# Designing a nanobody against a HicA family toxin

An arginine flanked by two prolines stands out in a loop of the target, a HicA family toxin from a type II toxin-antitoxin system. Alongside that loop, strands carry valines, histidines and an aspartate. The binder is a 121-residue nanobody, whose framework supports the loops CDR1, CDR2 and CDR3. All structures and binding effects here are computed predictions, not measurements.

Target sequence: MPKLAPLDWKRLVRVFEADGFTIDHHHGSHIVMVKDGVPRPVVIPKRKDVARFIIANNMRTAGMTKERFFKLLDG

Starting nanobody: DVQLQESGGGSVQAGGSLTLSCTASGLTSNTYWLGWYRQAPGKERELIATIAYDGRALYKDSVQGRFIITRDNTGDNTKSTVTLQMNRLKPEDTAVYYCNTHDIISGVQTWGQGTRVTVSS

The two are predicted to dock like this:
Amino acid sequence: MPKLAPLDWKRLVRVFEADGFTIDHHHGSHIVMVKDGVPRPVVIPKRKDVARFIIANNMRTAGMTKERFFKLLDG
Amino acid sequence: DVQLQESGGGSVQAGGSLTLSCTASGLTSNTYWLGWYRQAPGKERELIATIAYDGRALYKDSVQGRFIITRDNTGDNTKSTVTLQMNRLKPEDTAVYYCNTHDIISGVQTWGQGTRVTVSS
């Protein structure tokens, strides 16, 4: 199984959109995304190299496994 | 520093309603989401509802449609009161309910002491 690595924020937004999240708003250099039934937002900093721990925290928020994440990341 | 004062809670029979309240002070911006976690005996603490400064509310599926979270802010962004109206309560809603603040930009969280809710059948 591949390990999480830093990723561009635009790819992350697409992954979470594919998982049913929608962009709620932008707050400065961050994108806030929400999904019905998920009681906490996904928050993505607008960086080309979003850190692994931020990705992992957002996956935990979404209830997303590593397997699902990589499937959505690569299509 | 954020300080929380919680109130409400108690015992009710199934089908009843209860209201929890939490006042947060010492807020420094409009980036704090406020909400409730709950922890039933022998279970892990779970997040059930949050509300943004502008009133956007998010709910866990298990409480969607039964619980209503609302928020009133002071005009200077330093205080908020959140209210959790819990309707059509079930015995499985029995838990300690913890008020929580979460600055979604910095990641900083503050927790209340907890309020016991008991729902008997």
């Amino acid at each position: 199984m591949p390990k999480l690595a830093p990723l561009d924020w635009k790819r992350l937004v697409r992954v979470f959109e594919a998982d049913g999240f929608t962009i709620d708003h932008h707050h400065g250099s961050h994108i806030v995304m929400v999904k019905d039934g998920v009681p906490r937002p996904v928050v993505i900093p607008k960086r080309k190299d979003v850190a692994r721990f931020i990705i992992a925290n957002n996956m935990r928020t979404a209830g997303m496994t590593k397997e699902r994440f990589f499937k959505l990341l690569d299509g | 520093d954020v300080q929380l004062q919680e109130s409400g809670g108690g015992s009710v029979q199934a089908g009843g309603s209860l209201t929890l309240s939490c006042t947060a002070s010492g807020l420094t911006s409009n980036t704090y989401w406020l909400g409730w976690y709950r922890q039933a005996p022998g279970k892990e603490r779970e997040l059930i509802a949050t509300i943004a400064y502008d009133g956007r509310a998010l709910y866990k599926d298990s409480v969607q449609g039964r619980f209503i979270i609302t928020r009133d802010n002071t005009g200077d962004n330093t205080k908020s009161t959140v209210t959790l109206q819990m309707n059509r309560l079930k015995p499985e809603d029995t838990a300690v309910y913890y008020c929580n603040t979460h600055d979604i930009i910095s990641g900083v969280q503050t927790w209340g002491q907890g309020t016991r809710v008991t729902v008997s059948s």

Residues are numbered sequentially along each chain, without an antibody numbering scheme. In the starting model, the nanobody's framework and CDR2 gather around the target's Pro39, Arg40 and Pro41, while CDR1 and CDR3 both reach the target's His27. Every replacement is made in the binder, on the best design so far, and is judged against that design.

## Trial 1: alanine in place of Ile105

Does predicted binding rise with alanine in place of Ile105?

Result: No, it falls. Ile105, in CDR3, rests against the target's His27 and His30. Alanine offers only a methyl group, and the variant cannot be placed on the target with confidence. The histidine rings probably need a larger nonpolar side chain to cover them. The starting design stays.

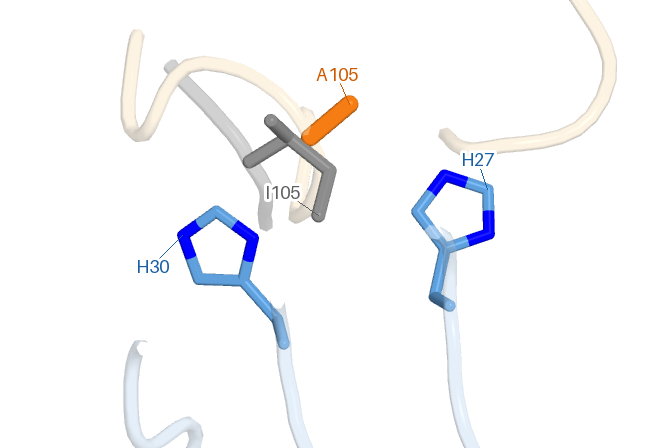
Alanine in place of Ile105, with the old side chain in gray, the new one in orange and the target's His27 and His30 in blue. In every panel, a dashed line is a polar contact in that particular model; the discussion ignores those that don't recur across predictions.

## Trial 2: isoleucine in place of Thr50 and leucine in place of Ile104

Do isoleucine in place of Thr50 and leucine in place of Ile104 strengthen the binder's hold?

Result: No, predicted binding gets weaker. Thr50, in CDR2, forms a hydrogen bond to the backbone of the target's Pro39, and Ile104, in CDR3, lies against the target's Val43. Isoleucine lacks threonine's hydroxyl, and leucine branches at a different point from isoleucine. Either change could matter, but they come together and yield no reliable model of the complex. Neither is kept.

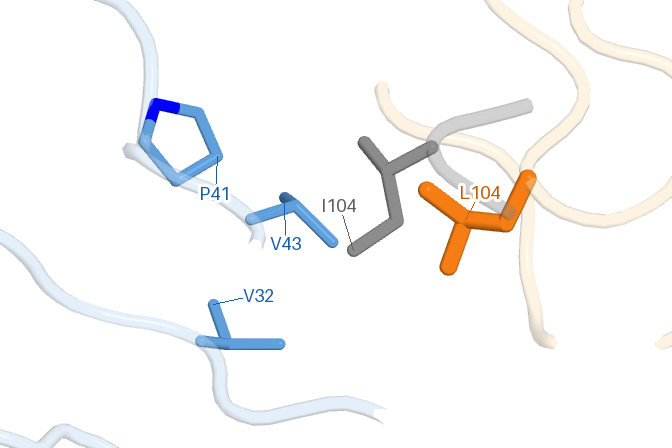
Leucine in place of Ile104, laid onto the earlier design's pose, with the target's Val32, Pro41 and Val43.

## Trial 3: proline in place of Arg56

How would binding shift if the binder took on proline in place of Arg56?

Result: It is predicted to weaken. Arg56, in CDR2, forms a salt bridge with the target's Asp24. Proline removes the positive charge and restricts the backbone, either of which could explain the loss, though the variant's position on the target is uncertain. Arginine stays.

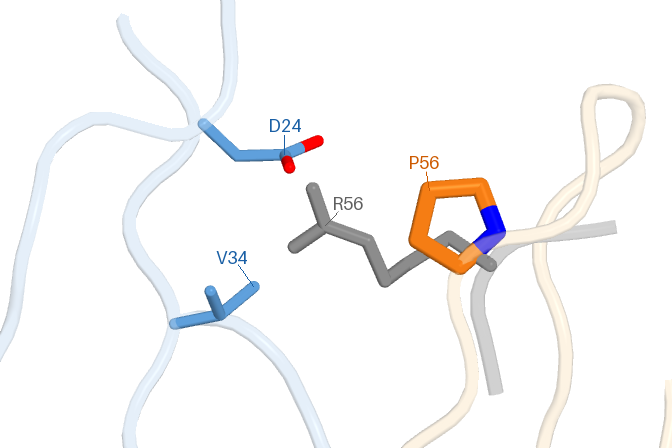
Proline in place of Arg56, overlaid on the earlier design's pose, with the target's Asp24 and Val34.

## Trial 4: threonine in place of Ile104

Could threonine in place of Ile104 cost the binder some of its grip?

Result: Yes, the predicted grip loosens. Threonine branches close to the backbone as isoleucine does, but it is smaller and carries a hydroxyl. That probably makes it a poorer neighbor for the target's nonpolar Val43, although no dependable bound structure emerges. The replacement is dropped.

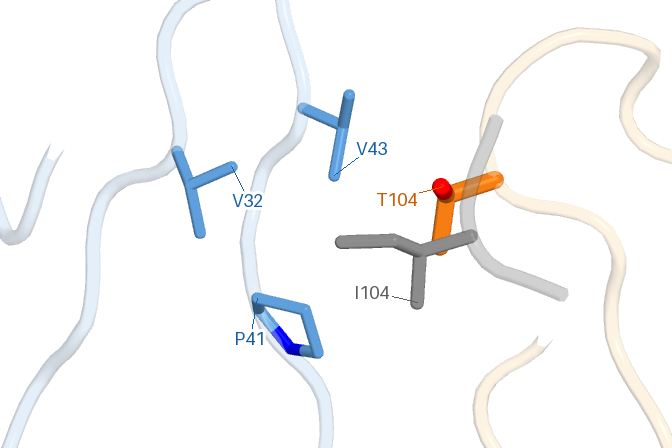
Threonine in place of Ile104, with the target's Val32, Pro41 and Val43.

## Trial 5: alanine in place of Ile104

What is the expected affinity change with alanine in place of Ile104?

Result: A predicted decrease. The binding arrangement is again unresolved. Alanine adds no polar group, so its result suggests that this position also needs enough bulk to reach the target's Val43. Isoleucine stays.

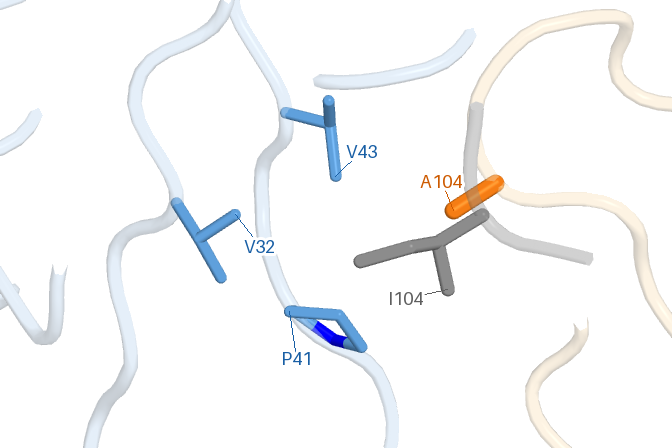
Alanine in place of Ile104, with the target's Val32, Pro41 and Val43.

## Trial 6: histidine in place of Tyr59

Does histidine in place of Tyr59 weaken or strengthen binding?

Result: Neither; predicted binding is about steady. Tyr59, in CDR2, only grazes the target's Gly37, Val38 and Pro39, and histidine does the same. Nearby, the binder's Asp61 gains a hydrogen bond from backbone to backbone with the target's Gly37, with no clear benefit overall. The starting design remains the best so far.

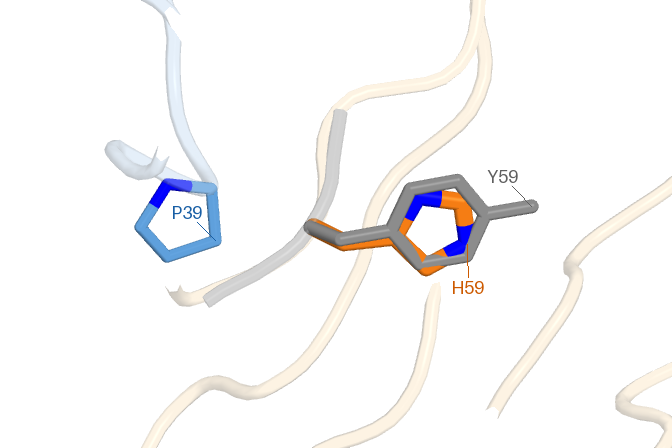
Histidine in place of Tyr59, beside the target's Pro39.

## Trial 7: serine in place of Thr31

Does predicted binding rise with serine in place of Thr31?

Result: Yes, it rises. Thr31, in CDR1, sits against the target's His27. Serine keeps that contact and the hydroxyl while shedding a methyl group. The smaller residue may settle more easily beside the ring, but the contacts alone do not explain the gain. Ser31 is carried forward.

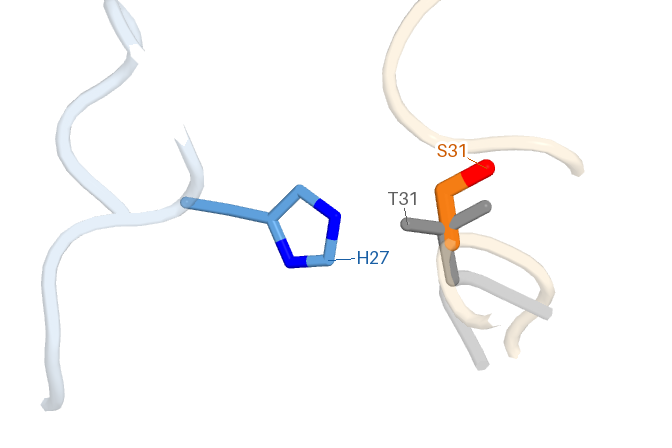
Serine in place of Thr31, beside the target's His27.

## Trial 8: tyrosine in place of Arg56

Does tyrosine in place of Arg56 strengthen how the binder holds the target?

Result: No, predicted binding gets much weaker. Tyrosine is large and can form hydrogen bonds, but it cannot replace arginine's salt bridge to the target's Asp24, and the variant finds no convincing placement. Since residues as different as proline and tyrosine both lose ground, the missing charge is a likely common cause. Arg56 stays.

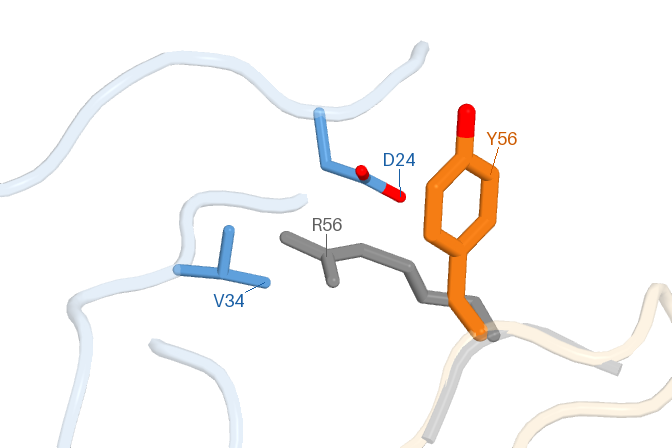
Tyrosine in place of Arg56, laid onto the earlier design's pose, with the target's Asp24 and Val34.

## Trial 9: aspartate in place of Leu58

How would binding shift with aspartate in place of Leu58?

Result: It is predicted to weaken sharply. Leu58, in CDR2, nestles among the target's Val34, Pro39, Arg40 and Pro41, a largely nonpolar surface where strand meets loop. Aspartate is shorter, and burying its charge would mean stripping away favorably bound water. That is a plausible reason for the loss, though the new complex is too uncertain to inspect. Leucine stays.

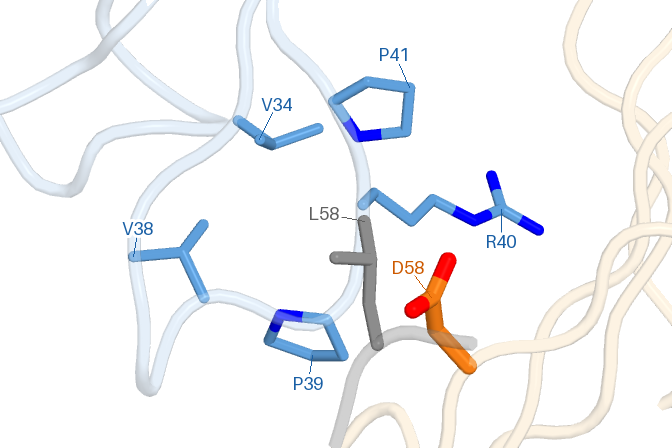
Aspartate in place of Leu58, with the target's Val34, Val38, Pro39, Arg40 and Pro41.

## Trial 10: tyrosine in place of Gln109

Could tyrosine in place of Gln109 cost the binder some grip?

Result: No, the predicted grip stays about as before. Gln109, in CDR3, only brushes the target's Arg40, whereas tyrosine lies against it and forms a hydrogen bond. The binder's Ile104 also gains contact with the target's His27, but the binder's His102 loses its contact with Arg40. These changes may offset one another. The tyrosine is not kept.

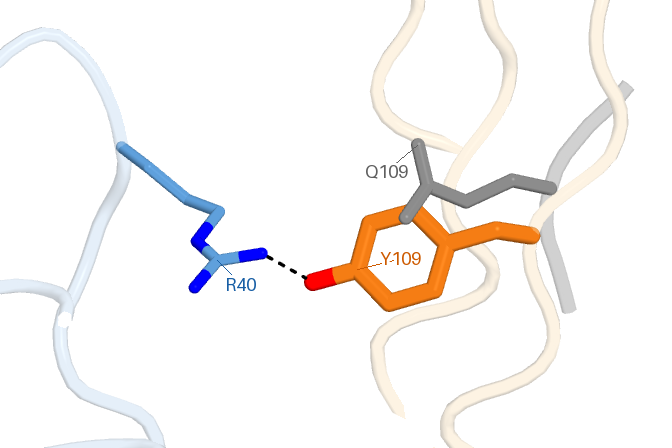
Tyrosine in place of Gln109, beside the target's Arg40.

## Trial 11: glycine in place of Thr50 and arginine in place of Leu58

What affinity change is expected from glycine in place of Thr50 together with arginine in place of Leu58?

Result: A predicted decrease. Gly50 loses the hydrogen bond to the backbone of the target's Pro39 and hardly reaches that residue. Arg58 still meets the target's Val34 and Pro39 and adds a salt bridge to its Asp36, but gives up leucine's contacts with Arg40 and Pro41.

Meanwhile, the binder's Trp33 picks up a hydrogen bond to the Pro39 backbone and a contact with Arg40. The new interactions apparently fail to repay the losses, though neither replacement can be blamed alone. Both are dropped.

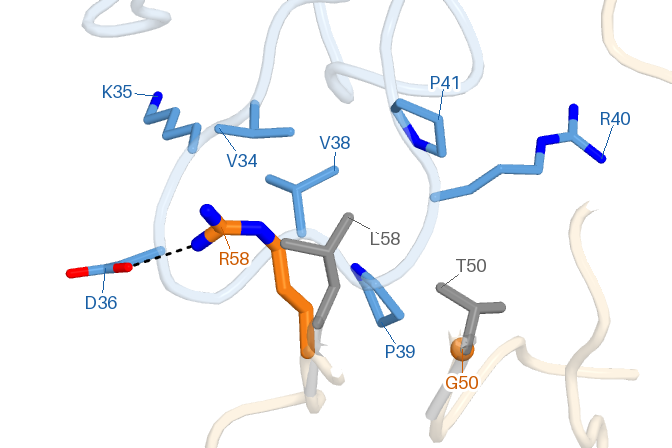
Arginine in place of Leu58 and glycine in place of Thr50, with target residues including Val34, Asp36, Pro39, Arg40 and Pro41.

## Trial 12: glycine in place of Asp54

Does glycine in place of Asp54 weaken or strengthen binding?

Result: It strengthens predicted binding. Neither residue at this CDR2 position makes lasting contact with the target, so contacts offer no explanation. Glycine might ease a turn in the loop, or removing a negative charge might help CDR2 approach the target's Asp24. Gly54 joins Ser31 in the best design so far.

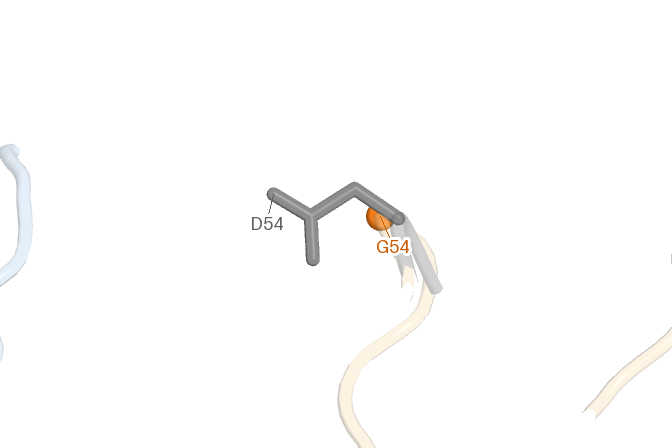
Glycine in place of Asp54, with no target residue near enough to be drawn.

## Trial 13: glycine in place of Ala52

Does predicted binding rise with glycine in place of Ala52?

Result: Yes, it rises. This CDR2 position also has no consistent contact with the target, before or after. The effect is presumably indirect, perhaps through extra room or backbone freedom within the loop. Gly52 is carried forward.

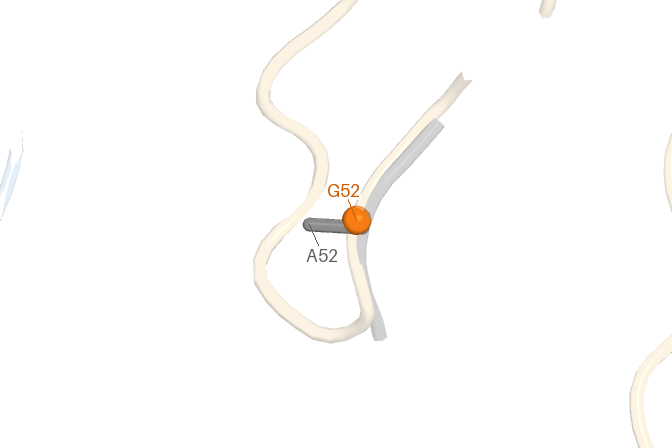
Glycine in place of Ala52, with no target residue close enough to appear.

## Trial 14: leucine in place of Tyr59 and glutamate in place of His102

Do leucine in place of Tyr59 and glutamate in place of His102 strengthen the binder's hold?

Result: Yes, they strengthen predicted binding. In CDR3, His102 simply rests against the target's Arg40, whereas the negatively charged Glu102 forms a salt bridge with it. Leu59 skims the target's Gly37, Val38 and Pro39 much as tyrosine does. In the framework, Asp61 settles against the target's Gly37 with a hydrogen bond between their backbones, while Tyr37 loses its hydrogen bond to the target's Arg40.

The charge pairing is an appealing explanation, but neither replacement is tested alone, so the credit belongs to the pair. Both are kept.

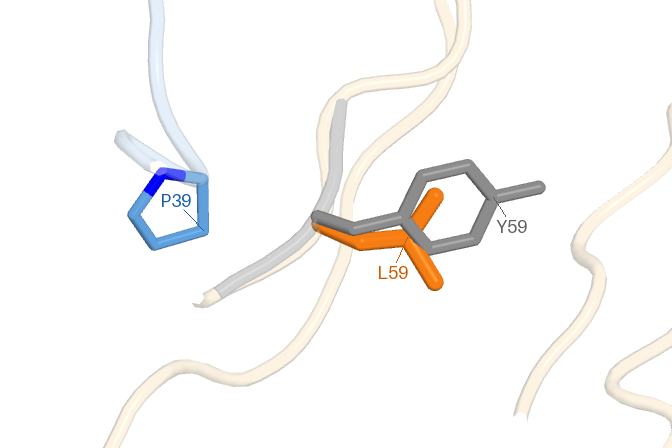
Leucine in place of Tyr59, beside the target's Pro39.

## Trial 15: methionine in place of Thr50

How would binding shift if the binder took on methionine in place of Thr50?

Result: It is predicted to weaken greatly. Methionine touches the target's Arg40 but loses threonine's hydrogen bond to the Pro39 backbone. The binder's Ile104 gains contact with the target's Val32 and Pro41, yet its Lys60 leaves Pro39 and its Asp61 loses the backbone bond to the target's Gly37.

The longer side chain seems to shift how the binder sits on the loop. Every variant lacking Thr50 fares worse, which fits a need for a small residue with a hydroxyl. Threonine stays.

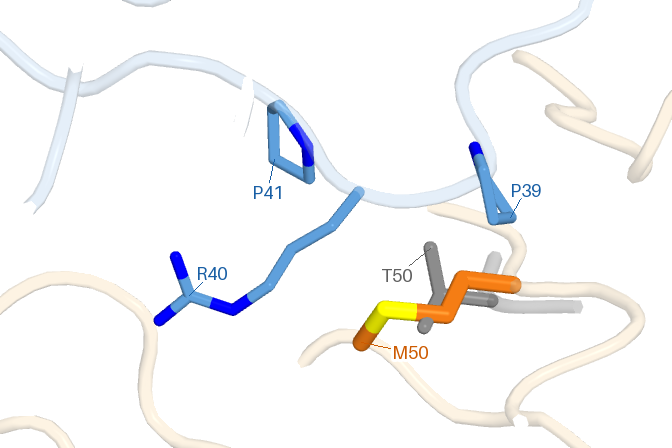
Methionine in place of Thr50, with the target's Pro39, Arg40 and Pro41.

## Trial 16: glycine in place of Leu58

Could glycine in place of Leu58 cost the binder some of its grip?

Result: Yes, the predicted grip loosens severely. Glycine leaves nothing to fill the space between the target's Val34 and the loop from Pro39 to Pro41, and no trustworthy bound arrangement appears. Lost packing is the likely cause, although added flexibility could contribute. The replacement is dropped.

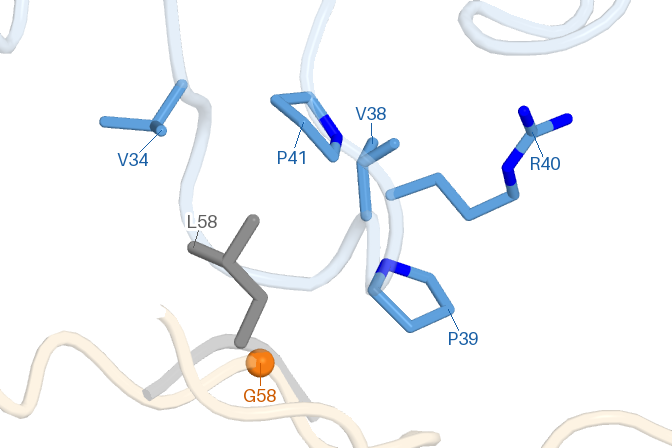
Glycine in place of Leu58, with the target's Val34, Val38, Pro39, Arg40 and Pro41.

## Trial 17: alanine in place of Leu58

What is the expected affinity change with alanine in place of Leu58?

Result: A large predicted decrease. The variant's placement is again uncertain. Alanine has neither aspartate's charge nor glycine's flexibility, so the simplest reading is that this position needs leucine's nonpolar bulk to span the target's strand and loop. Leu58 stays.

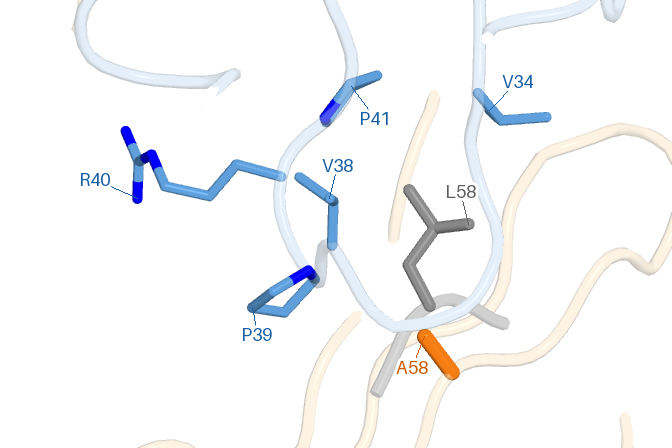
Alanine in place of Leu58, with the target's Val34, Val38, Pro39, Arg40 and Pro41.

## Trial 18: phenylalanine in place of Trp33

Does phenylalanine in place of Trp33 weaken or strengthen binding?

Result: It greatly weakens predicted binding. Trp33, in CDR1, lies against the target's Pro41, and so does phenylalanine, so the contacts do not account for the drop. Aromatic rings pair well with proline, and tryptophan's broader ring system may cover it better or brace neighboring binder residues. Tryptophan stays.

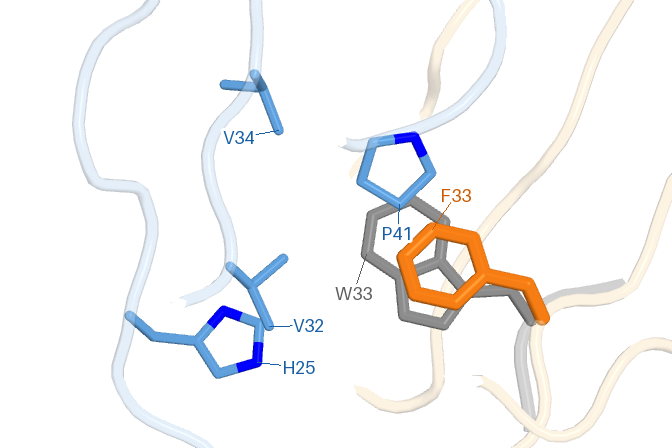
Phenylalanine in place of Trp33, with the target's His25, Val32, Val34 and Pro41.

## The final design

The best design overall comes from trial 14. It carries serine in place of Thr31, glycine in place of both Ala52 and Asp54, leucine in place of Tyr59 and glutamate in place of His102.

Final nanobody: DVQLQESGGGSVQAGGSLTLSCTASGLTSNSYWLGWYRQAPGKERELIATIGYGGRALLKDSVQGRFIITRDNTGDNTKSTVTLQMNRLKPEDTAVYYCNTEDIISGVQTWGQGTRVTVSS

Its predicted binding is far better than that of the starting design, and its interface is modelled with confidence. In that model, the binder's unchanged Asn30 also forms a hydrogen bond to the target's His27.

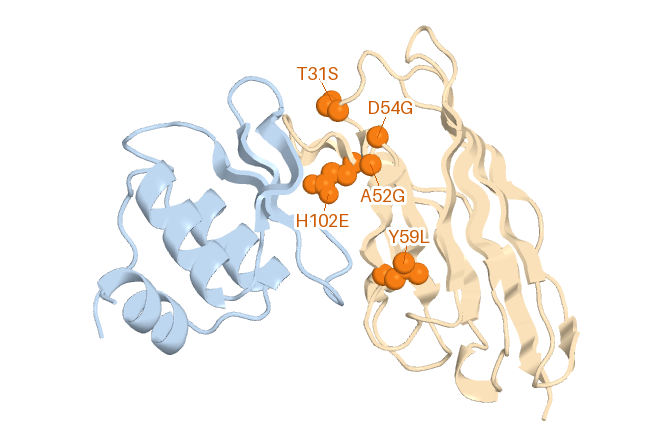
The whole final complex, with the target in pale blue, the binder in pale orange and the side chains that differ from the start as orange spheres.

## What this target wants from a binder

The predictions favor a binder that closely surrounds the target's Pro39, Arg40 and Pro41. That means leucine's nonpolar bulk at binder position 58, tryptophan's broad ring at 33, and threonine at 50 for a hydrogen bond to the loop's backbone. Glutamate at 102, which pairs with Arg40, is favored in combination with leucine at 59. The framework's Leu47, Lys60 and Asp61 also line the target's loop, although no trial replaces them.

Along the strands, the predictions favor a positively charged arginine at binder position 56 for the target's Asp24, isoleucine at 104 for its Val43, and isoleucine at 105 for its His27 and His30. Smaller residues are favored at 31 (serine) and at 52 and 54 (glycine), for reasons the contacts leave open.

The changes to avoid, on these predictions, are shrinking or charging Leu58, reducing the ring of Trp33, removing the charge of Arg56, exchanging Thr50 for a long nonpolar residue, and shortening either CDR3 isoleucine. An added hydrogen bond or salt bridge does not by itself promise stronger predicted binding, especially when existing contacts are lost along the way.